# Side-chain replacements in an antibody Fv against a LytR/AlgR family regulator

## The starting design and how it sits

The starting design is an antibody Fv, a heavy and a light variable domain, set against a LytR/AlgR family response regulator transcription factor from Bacteroidota. All structures and effects described here are computational predictions rather than measurements.

Target sequence, possibly one domain of the protein: RPSPELPETPYLLVNVNKKRVKIFLADILYIESKKEYINIVTSQQAYLTKYPLGEIDQQLDKARFIRIHRSFIVAKEKIRAFNSAEVEIGGEQIPIGRSYKELVLSMLGEPLG

Starting design: VH: EVQLVESGGGLVQPGGSLRLSCAASGFTFSDHNMVWVRQAPGKGLEWVAFIRYDGGQKYYADTMKGRFTISRDNSKNTLYLQMNSLRAEDTAVYYCTRGSLRNMTFDVWGQGTLVTVSS VL: DIQMTQSPSSLSASVGDRVTITCSASSSINEVYWYQQKPGKSPKPWIYRTIFLSSGVPSRFSGSGSGTDFTLTISSLQPEDFATYYCQHNNYTSFTFGQGTKVEIK

A model of the two together, with the target as the first chain:
């Protein structure tokens, strides 16, 4: 009788300072594009790695992560508050890109009905 | 308007104790790590202590050697530094500062409170 | 643990000069942070993760380095740049500042 497979704890595997580092998705608050780097901000620290934001976007679970700006991907469950221009997450105000507004506000549920 | 305001500084004799407070406003205090940094008159910056956003981790500079205790009360948006067994070399302006996870910097600083330990 | 030693401790320079401040770590570190402090004021973040300028920092500032040796450079010194600059090692559990470099008017 087969047992149901337990899901593997999802993580990103990235190069930080010449080491392969596991960054668990549950710890990620948001990811920011900075020149040729992405800055992966977690509840404990931030990791800087050379990697395209678009490729990380493709790897991430869309139910958990939402691209809100050409330079930002945020963890949906970590958003504390939002309006039409920005989300509040991790003590920061992260802008919603102009071309992202309709989709993002639809996905988050407009706060005023 | 993000603001940090230190208080509790003053004149104290060597061997004495003093408790500093830092009132935070304009941001969600419980989202941020907090830090004490001091500066002796005419001298450089010296890190004193760090406390994680939830109070679950604390780190101290080696020079504080169990004499200082950092704590926070997230329900009151207040950071504390208990200083015991004070010495003349502890004379400094003590700054409360906020840790930024994004840039890993100390991004918001109070104006400081002066502690004078006179011999 | 890590000691951060800045050089020079102070310098005098004229507006328009190129200024270089160095910071040496007692052992290899991944990155360095820089703060600016003007007299009577609290410090401000200036350069983070060795090379990135904090918000509002003019493009005449740059940071570089790796291993044990790091630099902050001002390409053309301006009147508002006269201040003390501190480097910092930050490994998320320990936060050691250098002793500072005071940049003064010649």
């Amino acid at each position: 009788r087969p047992s149901p497979e337990l899901p593997e704890t999802p993580y990103l595997l990235v190069n930080v300072n010449k080491k392969r580092v596991k960054i668990f998705l549950a710890d990620i608050l948001y990811i920011e594009s900075k020149k040729e780097y992405i800055n992966i901000v977690t509840s404990q620290q931030a990791y800087l790695t050379k990697y395209p934001l678009g490729e990380i976007d493709q790897q991430l679970d869309k139910a958990r992560f939402i691209r809100i700006h050409r330079s930002f991907i945020v963890a949906k469950e970590k958003i504390r508050a939002f309006n039409s221009a920005e989300v509040e997450i991790g003590g920061e105000q992260i802008p919603i890109g102009r071309s992202y507004k309709e989709l993002v506000l639809s996905m988050l549920g407009e706060p005023l009905g | 308007e993000v603001q940090l305001v230190e208080s509790g500084g003053g004149l104290v004799q060597p061997g004495g104790s003093l408790r500093l407070s830092c009132a935070a406003s304009g941001f969600t205090f419980s989202d941020h790590n907090m830090v004490w940094v001091r500066q002796a008159p005419g001298k450089g910056l010296e890190w004193v202590a760090f406390i994680r956003y939830d109070g679950g981790q604390k780190y101290y500079a080696d020079t504080m050697k169990g004499r200082f205790t950092i704590s926070r009360d997230n329900s009151k948006n207040t950071l504390y530094l208990q200083m015991n067994s004070l010495r003349a070399e502890d004379t400094a302006v003590y700054y409360c500062t906020r840790g930024s996870l994004r840039n890993m910097t100390f991004d918001v600083w109070g104006q400081g409170t002066l502690v004078t330990v006179s011999s | 643990d890590i000691q951060m030693t800045q050089s020079p401790s102070s310098l005098s320079a004229s507006v328009g000069d190129r200024v270089t401040i160095t910071c040496s770590a007692s052992s290899s570190i991944n990155e360095v942070y820089w703060y600016q402090q003007k007299p009577g004021k609290s410090p401000k973040p200036w350069i983070y993760r060795t090379i990135f300028l904090s918000s509002g920092v003019p493009s005449r500032f740059s940071g570089s380095g790796s291993g044990t040796d790091f630099t902050l450079t001002i390409s053309s010194l301006q009147p508002e740049d006269f201040a003390t600059y501190y480097c910092q090692h930050n490994n998320y559990t320990s936060f050691t500042f250098g002793q500072g470099t005071k940049v003064e008017i010649k």

Residues are numbered sequentially along each chain, not by an antibody numbering scheme.

The Fv lies across a set of target strands and neighbouring loops. In CDR-H3, heavy R102 forms salt bridges with target E32 and E92, heavy L101 rests against target S43, and heavy M104 covers target Q45 and A46. In CDR-H1, heavy D31 pairs with target R80, and both it and heavy H32 lie against target G91.

Light Y48 and F52 meet target K34, with F52 also reaching target Y37 and L48. Light R49 hydrogen bonds to the backbone of target A46, light N30 touches target N17, and light Y92 leans on target Q45.

Each mutant is made from the running best and compared with it. At first, that is the starting design.

## Light F52E

Swapping in light F52E is predicted to leave the Fv a far weaker binder. In CDR-L2, the phenylalanine ring lies against target K34, Y37 and L48. With glutamate there, the Fv has no reliable placement on the target. An acid could in principle pair with the lysine, but the tyrosine, the leucine and the lysine's own hydrocarbon stem probably make this a patch for a nonpolar ring.

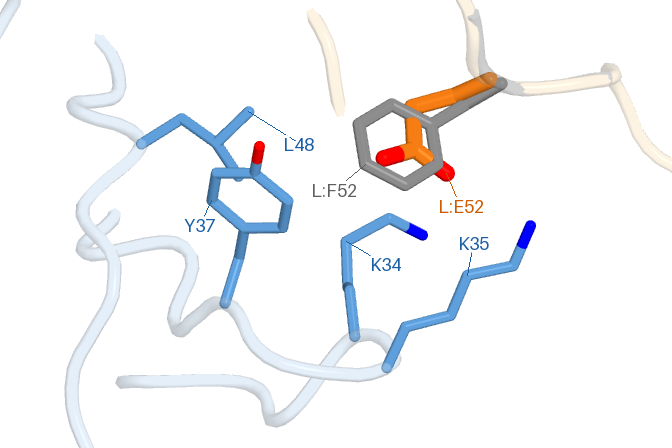
Light F52E laid onto the earlier design's pose, with the old side chain in gray, the new one in orange, and target K34, K35, Y37 and L48 in blue. Here and below, any dashes link polar atoms that lie close in one sampled model; a bond that most other predictions lack is treated as absent in the text.

## Light F52D

For light F52D, the predicted effect is strongly unfavorable for binding. The ring's contacts with target K34, Y37 and L48 again give way to an uncertain complex. Aspartate carries the same charge as glutamate with less reach, so the two results suggest that trading aromatic surface for an acid is costly at either length.

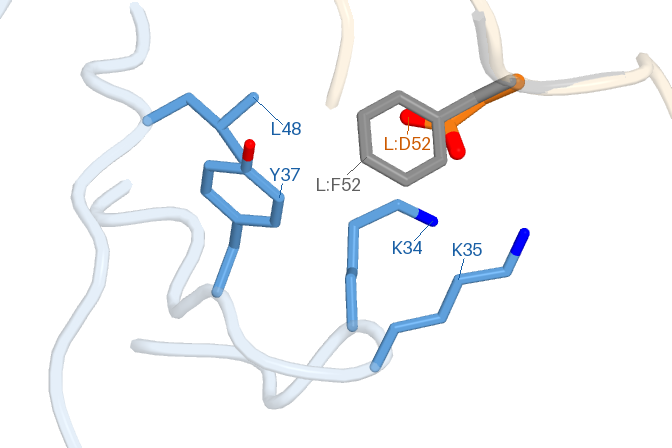
Light F52D laid onto the earlier design's pose, beside target K34, K35, Y37 and L48.

## Heavy R102S

Basically, heavy R102S pushes predicted binding sharply downward. The arginine pairs with target E32 and E92, lies against target Y30 and E92, and hydrogen bonds through its backbone to target N39. The serine mutant settles into no dependable arrangement. Serine could still offer the backbone bond, so the likely loss is the long, positive side chain that answers the target's acids.

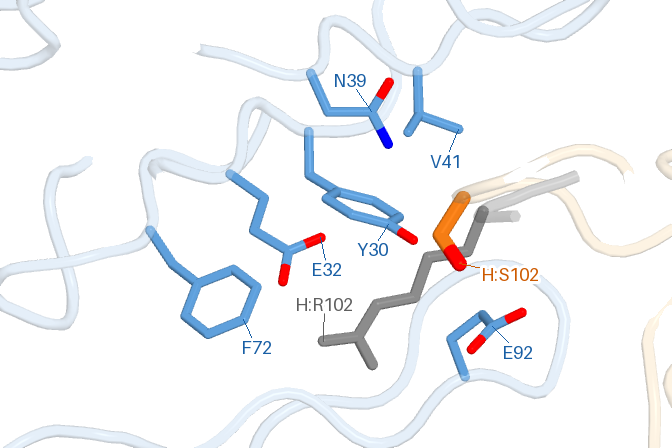
Heavy R102S with target Y30, E32, N39, V41, F72 and E92.

## Heavy S100Y

Introducing heavy S100Y is expected to make the Fv a much weaker binder. This CDR-H3 serine only grazes target E92, yet with tyrosine the complex cannot be modelled with confidence. So faint a contact does not explain the loss. The ring may crowd the interface or bend the loop that carries heavy R102.

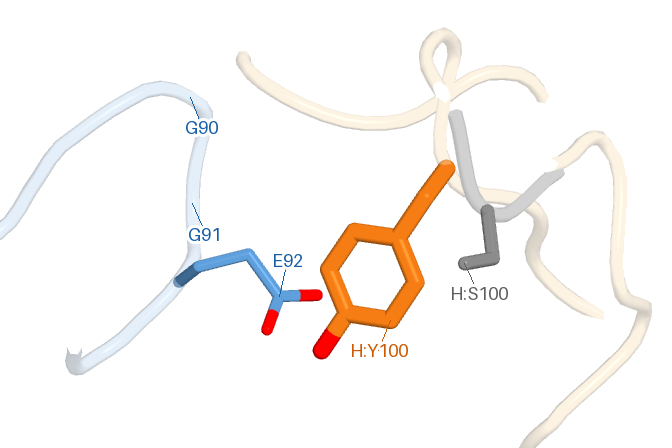
Heavy S100Y near target G90, G91 and E92.

## Heavy R102Y

The computed effect of heavy R102Y is strongly unfavorable for binding. Tyrosine keeps much of arginine's bulk but cannot reproduce its salt bridges to target E32 and E92, and no trustworthy pose emerges. Since small and large neutral residues both fare badly, charge probably matters here.

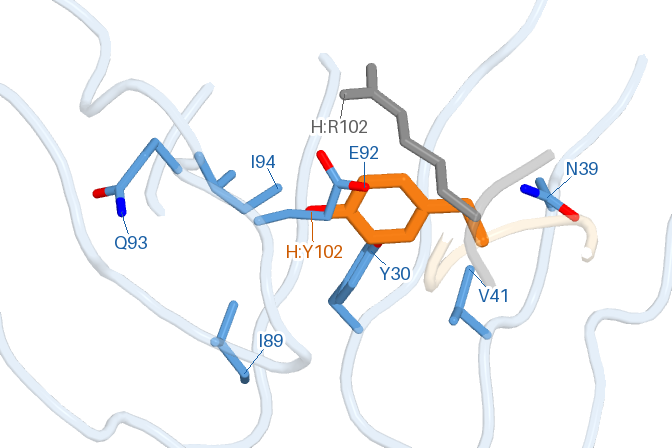
Heavy R102Y laid onto the earlier design's pose, among target residues including Y30, N39, V41 and E92.

## Heavy L101F

Heavy L101F drives modelled binding steeply downward. Leucine rests on target S43, whereas the phenylalanine mutant has no clear seat on the target. Both side chains are nonpolar, so the trouble may be the size and rigidity of the ring.

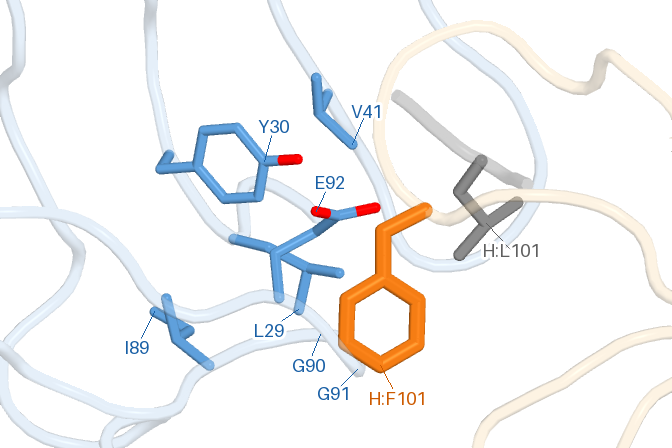
Heavy L101F laid onto the earlier design's pose, among target residues including L29, Y30, V41 and G90.

## Heavy M104Y and light R49L

Swapping in heavy M104Y and light R49L is predicted to leave a far weaker binder. The methionine covers target Q45 and A46, while the CDR-L2 arginine bonds to the backbone of target A46 and lies against target L48. The mutant's placement is too uncertain to give new contacts. Leucine's side chain cannot donate that hydrogen bond, and tyrosine is less pliable than methionine, so either replacement or both could be responsible.

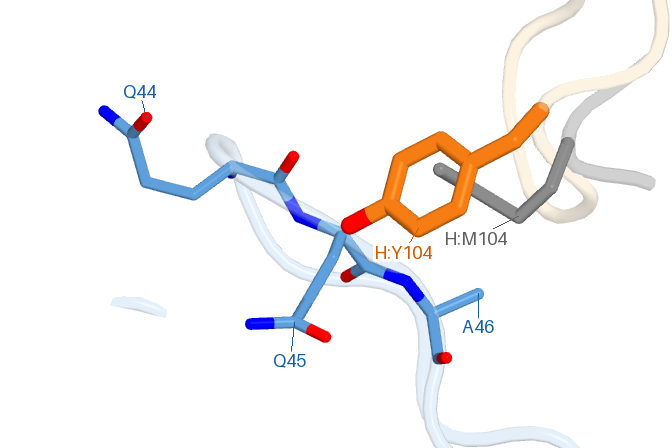
Heavy M104Y laid onto the earlier design's pose, beside target Q44, Q45 and A46.

## Light Y92S

For light Y92S, the predicted effect is about neutral for binding. The CDR-L3 tyrosine leans on target Q45, which the shorter serine only brushes. Most of that contact goes at no evident cost, suggesting that the ring contributes little overall. The starting design remains the running best.

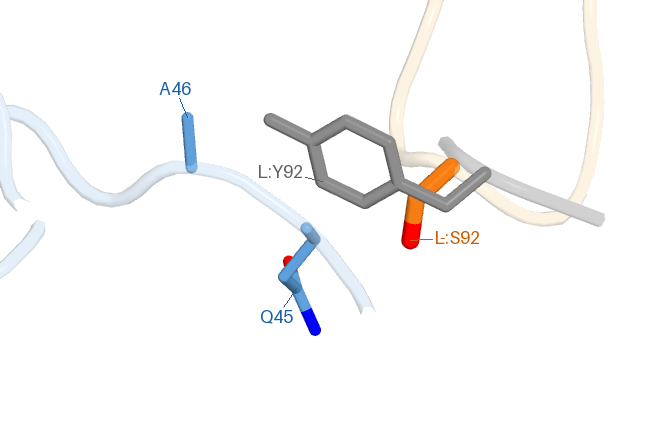
Light Y92S with target Q45 and A46.

## Light Y48R

Basically, light Y48R pushes computed binding far downward. This framework tyrosine lies against target K34 and hydrogen bonds to it. With arginine, no convincing complex appears. The replacement removes the ring and would put a positive charge beside a lysine, so lost packing and repulsion are both plausible causes.

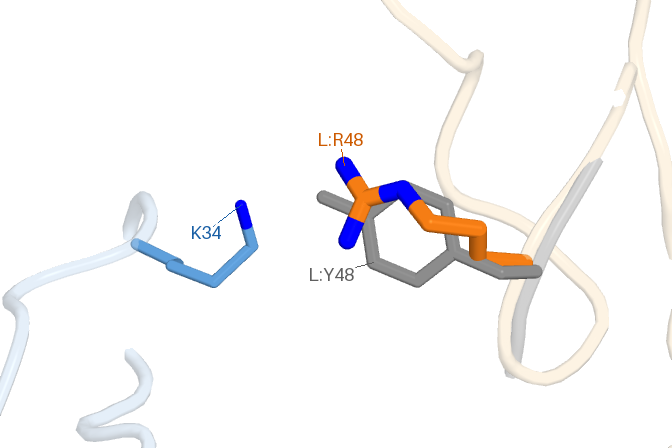
Light Y48R laid onto the earlier design's pose, next to target K34.

## Heavy M104I and light N30H

With heavy M104I and light N30H swapped in, the Fv is expected to bind much more weakly. The methionine's contacts with target Q45 and A46, and the CDR-L1 asparagine's with target N17, give way to an unreliable pose. Isoleucine is shorter and more branched than methionine, and histidine is bulkier than asparagine. Either might spoil the fit, but this mutant cannot separate them.

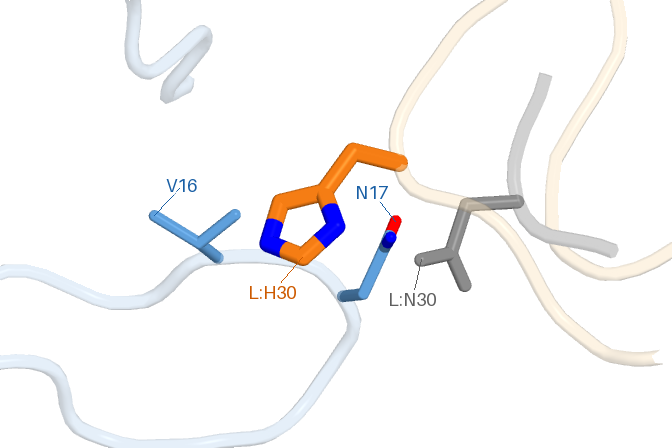
Light N30H beside target V16 and N17.

## Heavy T28E and heavy R102E

The modelled effect of heavy T28E with heavy R102E is strongly unfavorable for binding. The CDR-H1 threonine only skims target R80 and E88, while the arginine pairs with target E32 and E92. The mutant cannot be placed with any assurance. Glutamate at heavy 102 would face those acids with their own charge, a likely cause given the other losses at this position, although heavy T28E may contribute too.

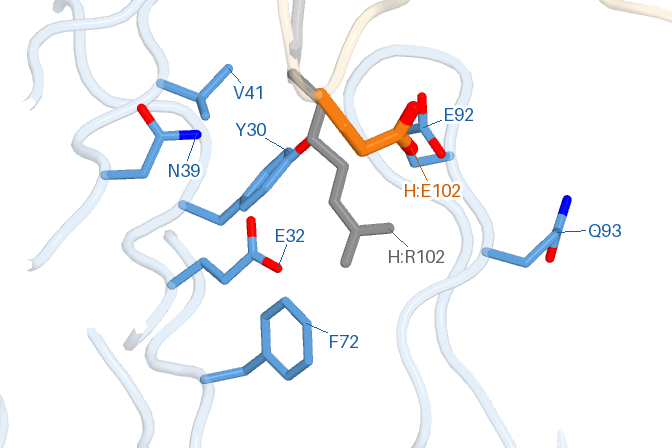
Heavy R102E laid onto the earlier design's pose, among target residues including Y30, E32, N39 and E92.

## Heavy L101I

Heavy L101I sends predicted binding sharply downward. Where leucine sits against target S43, its isomer yields no well-defined complex. That contact alone does not explain so large an effect. Together with heavy L101F, the result suggests that exact shape matters, perhaps because branching next to the backbone changes how CDR-H3 lies.

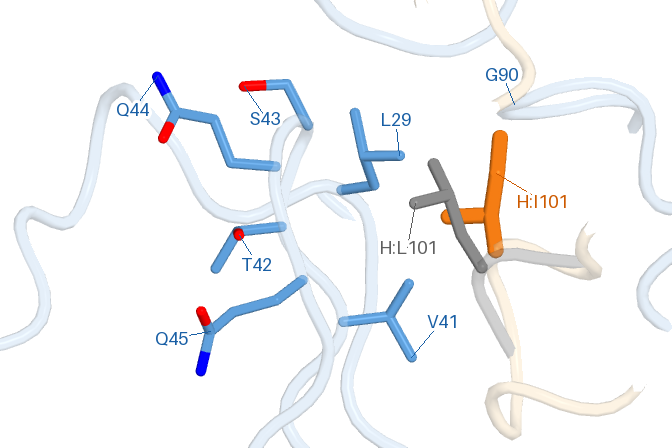
Heavy L101I among target residues including V41, T42, S43 and Q44.

## Heavy Y53L

Swapping in heavy Y53L is predicted to leave the Fv a stronger binder. The CDR-H2 tyrosine makes glancing contact with target S43 and Q44, and leucine merely grazes target S43. The gains appear elsewhere: heavy R52 now hydrogen bonds to the backbone of target Q44, and heavy T28 to target E88. The smaller side chain may let the nearby loops settle against the target. This mutant becomes the running best.

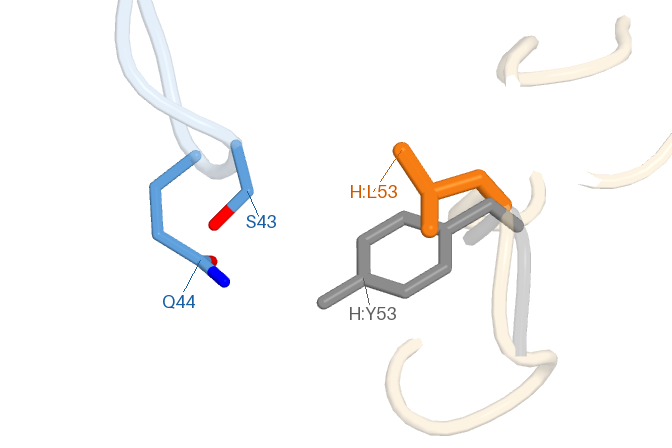
Heavy Y53L with target S43 and Q44.

## Heavy D31E and light Y92N

For heavy D31E with light Y92N, the computed effect is roughly neutral for binding. The longer acid keeps the salt bridge to target R80 and the contact with target G91. It adds packing against target R80 and a hydrogen bond to the target G91 backbone, and it no longer sits close to the like charge of target E88. At light 92, asparagine trades packing on target Q45 for a hydrogen bond to the target Q44 backbone.

Meanwhile, heavy T28 loses its bond to target E88, so gains and losses may cancel. Neither replacement is carried forward.

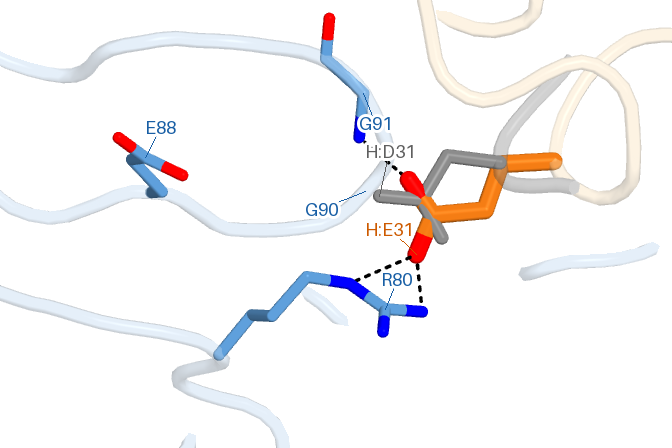
Heavy D31E with target R80, E88, G90 and G91.

## Light Y92I

Basically, light Y92I pushes predicted binding upward. Isoleucine lies against target Q45 just as tyrosine does, so the contacts do not explain the gain. A compact nonpolar group may fit the glutamine's hydrocarbon stem better than a large ring or a small polar side chain does. Light Y92I joins heavy Y53L in the running best.

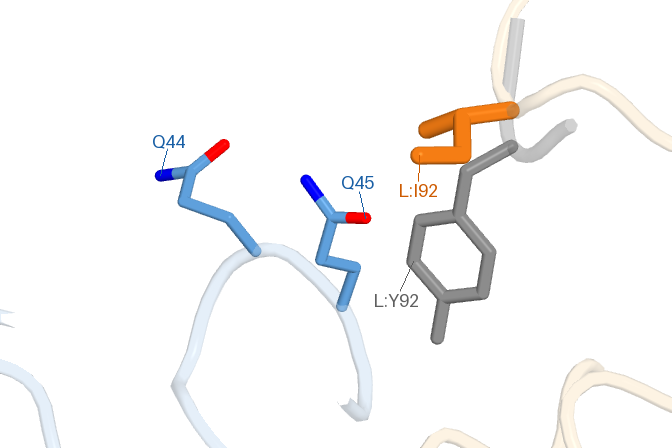
Light Y92I beside target Q44 and Q45.

## Heavy H32W and heavy G99F

Swapping in heavy H32W and heavy G99F is expected to give a stronger binder. Tryptophan rests on target G91, as histidine does, and its broader ring may cover more of the backbone that glycine leaves exposed. Heavy 99, in CDR-H3, has no consistent target contact as either glycine or phenylalanine, so any contribution is probably indirect, through packing within the Fv. Neither replacement can be credited alone, and both are carried forward.

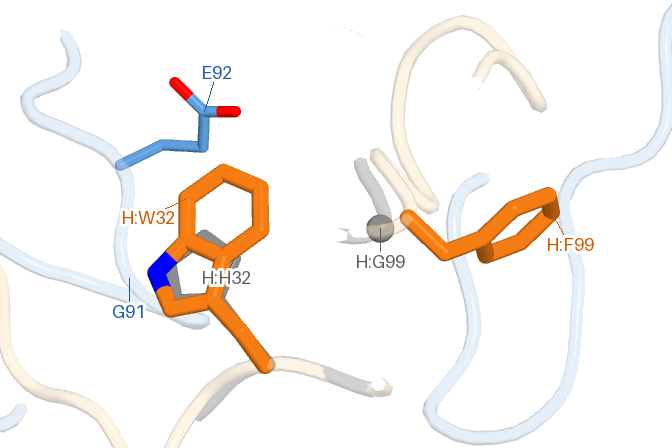
Heavy H32W and heavy G99F with target G91 and E92.

## The final design

The overall best carries heavy H32W, Y53L and G99F with light Y92I, and it is predicted to bind far better than the starting design.

Final design: VH: EVQLVESGGGLVQPGGSLRLSCAASGFTFSDWNMVWVRQAPGKGLEWVAFIRLDGGQKYYADTMKGRFTISRDNSKNTLYLQMNSLRAEDTAVYYCTRFSLRNMTFDVWGQGTLVTVSS VL: DIQMTQSPSSLSASVGDRVTITCSASSSINEVYWYQQKPGKSPKPWIYRTIFLSSGVPSRFSGSGSGTDFTLTISSLQPEDFATYYCQHNNITSFTFGQGTKVEIK

Its interface is modelled with confidence and keeps most of the original contacts. Heavy R52 now lies against target Q44 and hydrogen bonds to its side chain, as well as to the backbone of target S43 and Q44.

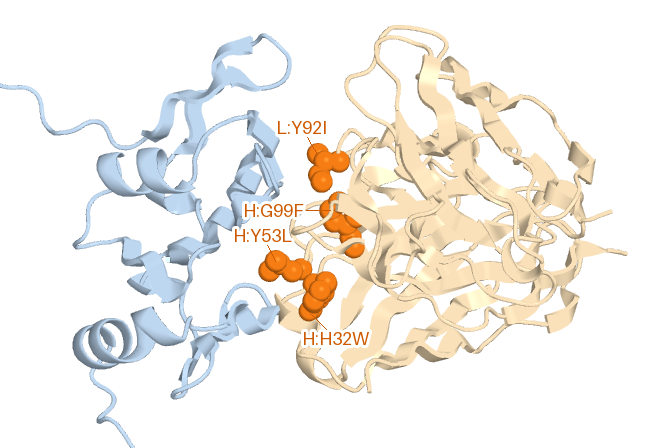
The whole final complex, with the target in pale blue, the binder in pale orange, and side chains that differ from the start as orange spheres.

## What this target wants from a binder

The predictions favor arginine at heavy 102, facing target E32 and E92, and uncharged aromatics around target K34: tyrosine at light 48 and phenylalanine at light 52. Along target S43 to A46, the favored design offers hydrogen bonds from heavy R52 and light R49, with nonpolar packing from heavy M104 and light I92. Leucine is preferred to tyrosine at heavy 53. Either acid at heavy 31 can pair with target R80, and heavy W32 over target G91 is favored in combination with heavy F99.

The predictions disfavor removing or reversing the charge at heavy 102, placing an acid at light 52, or setting arginine at light 48. They support keeping heavy M104, light R49 and light N30, though only on the evidence of paired replacements. They also favor retaining the small serine at heavy 100 and the leucine at heavy 101, where even an isomer is predicted to be costly.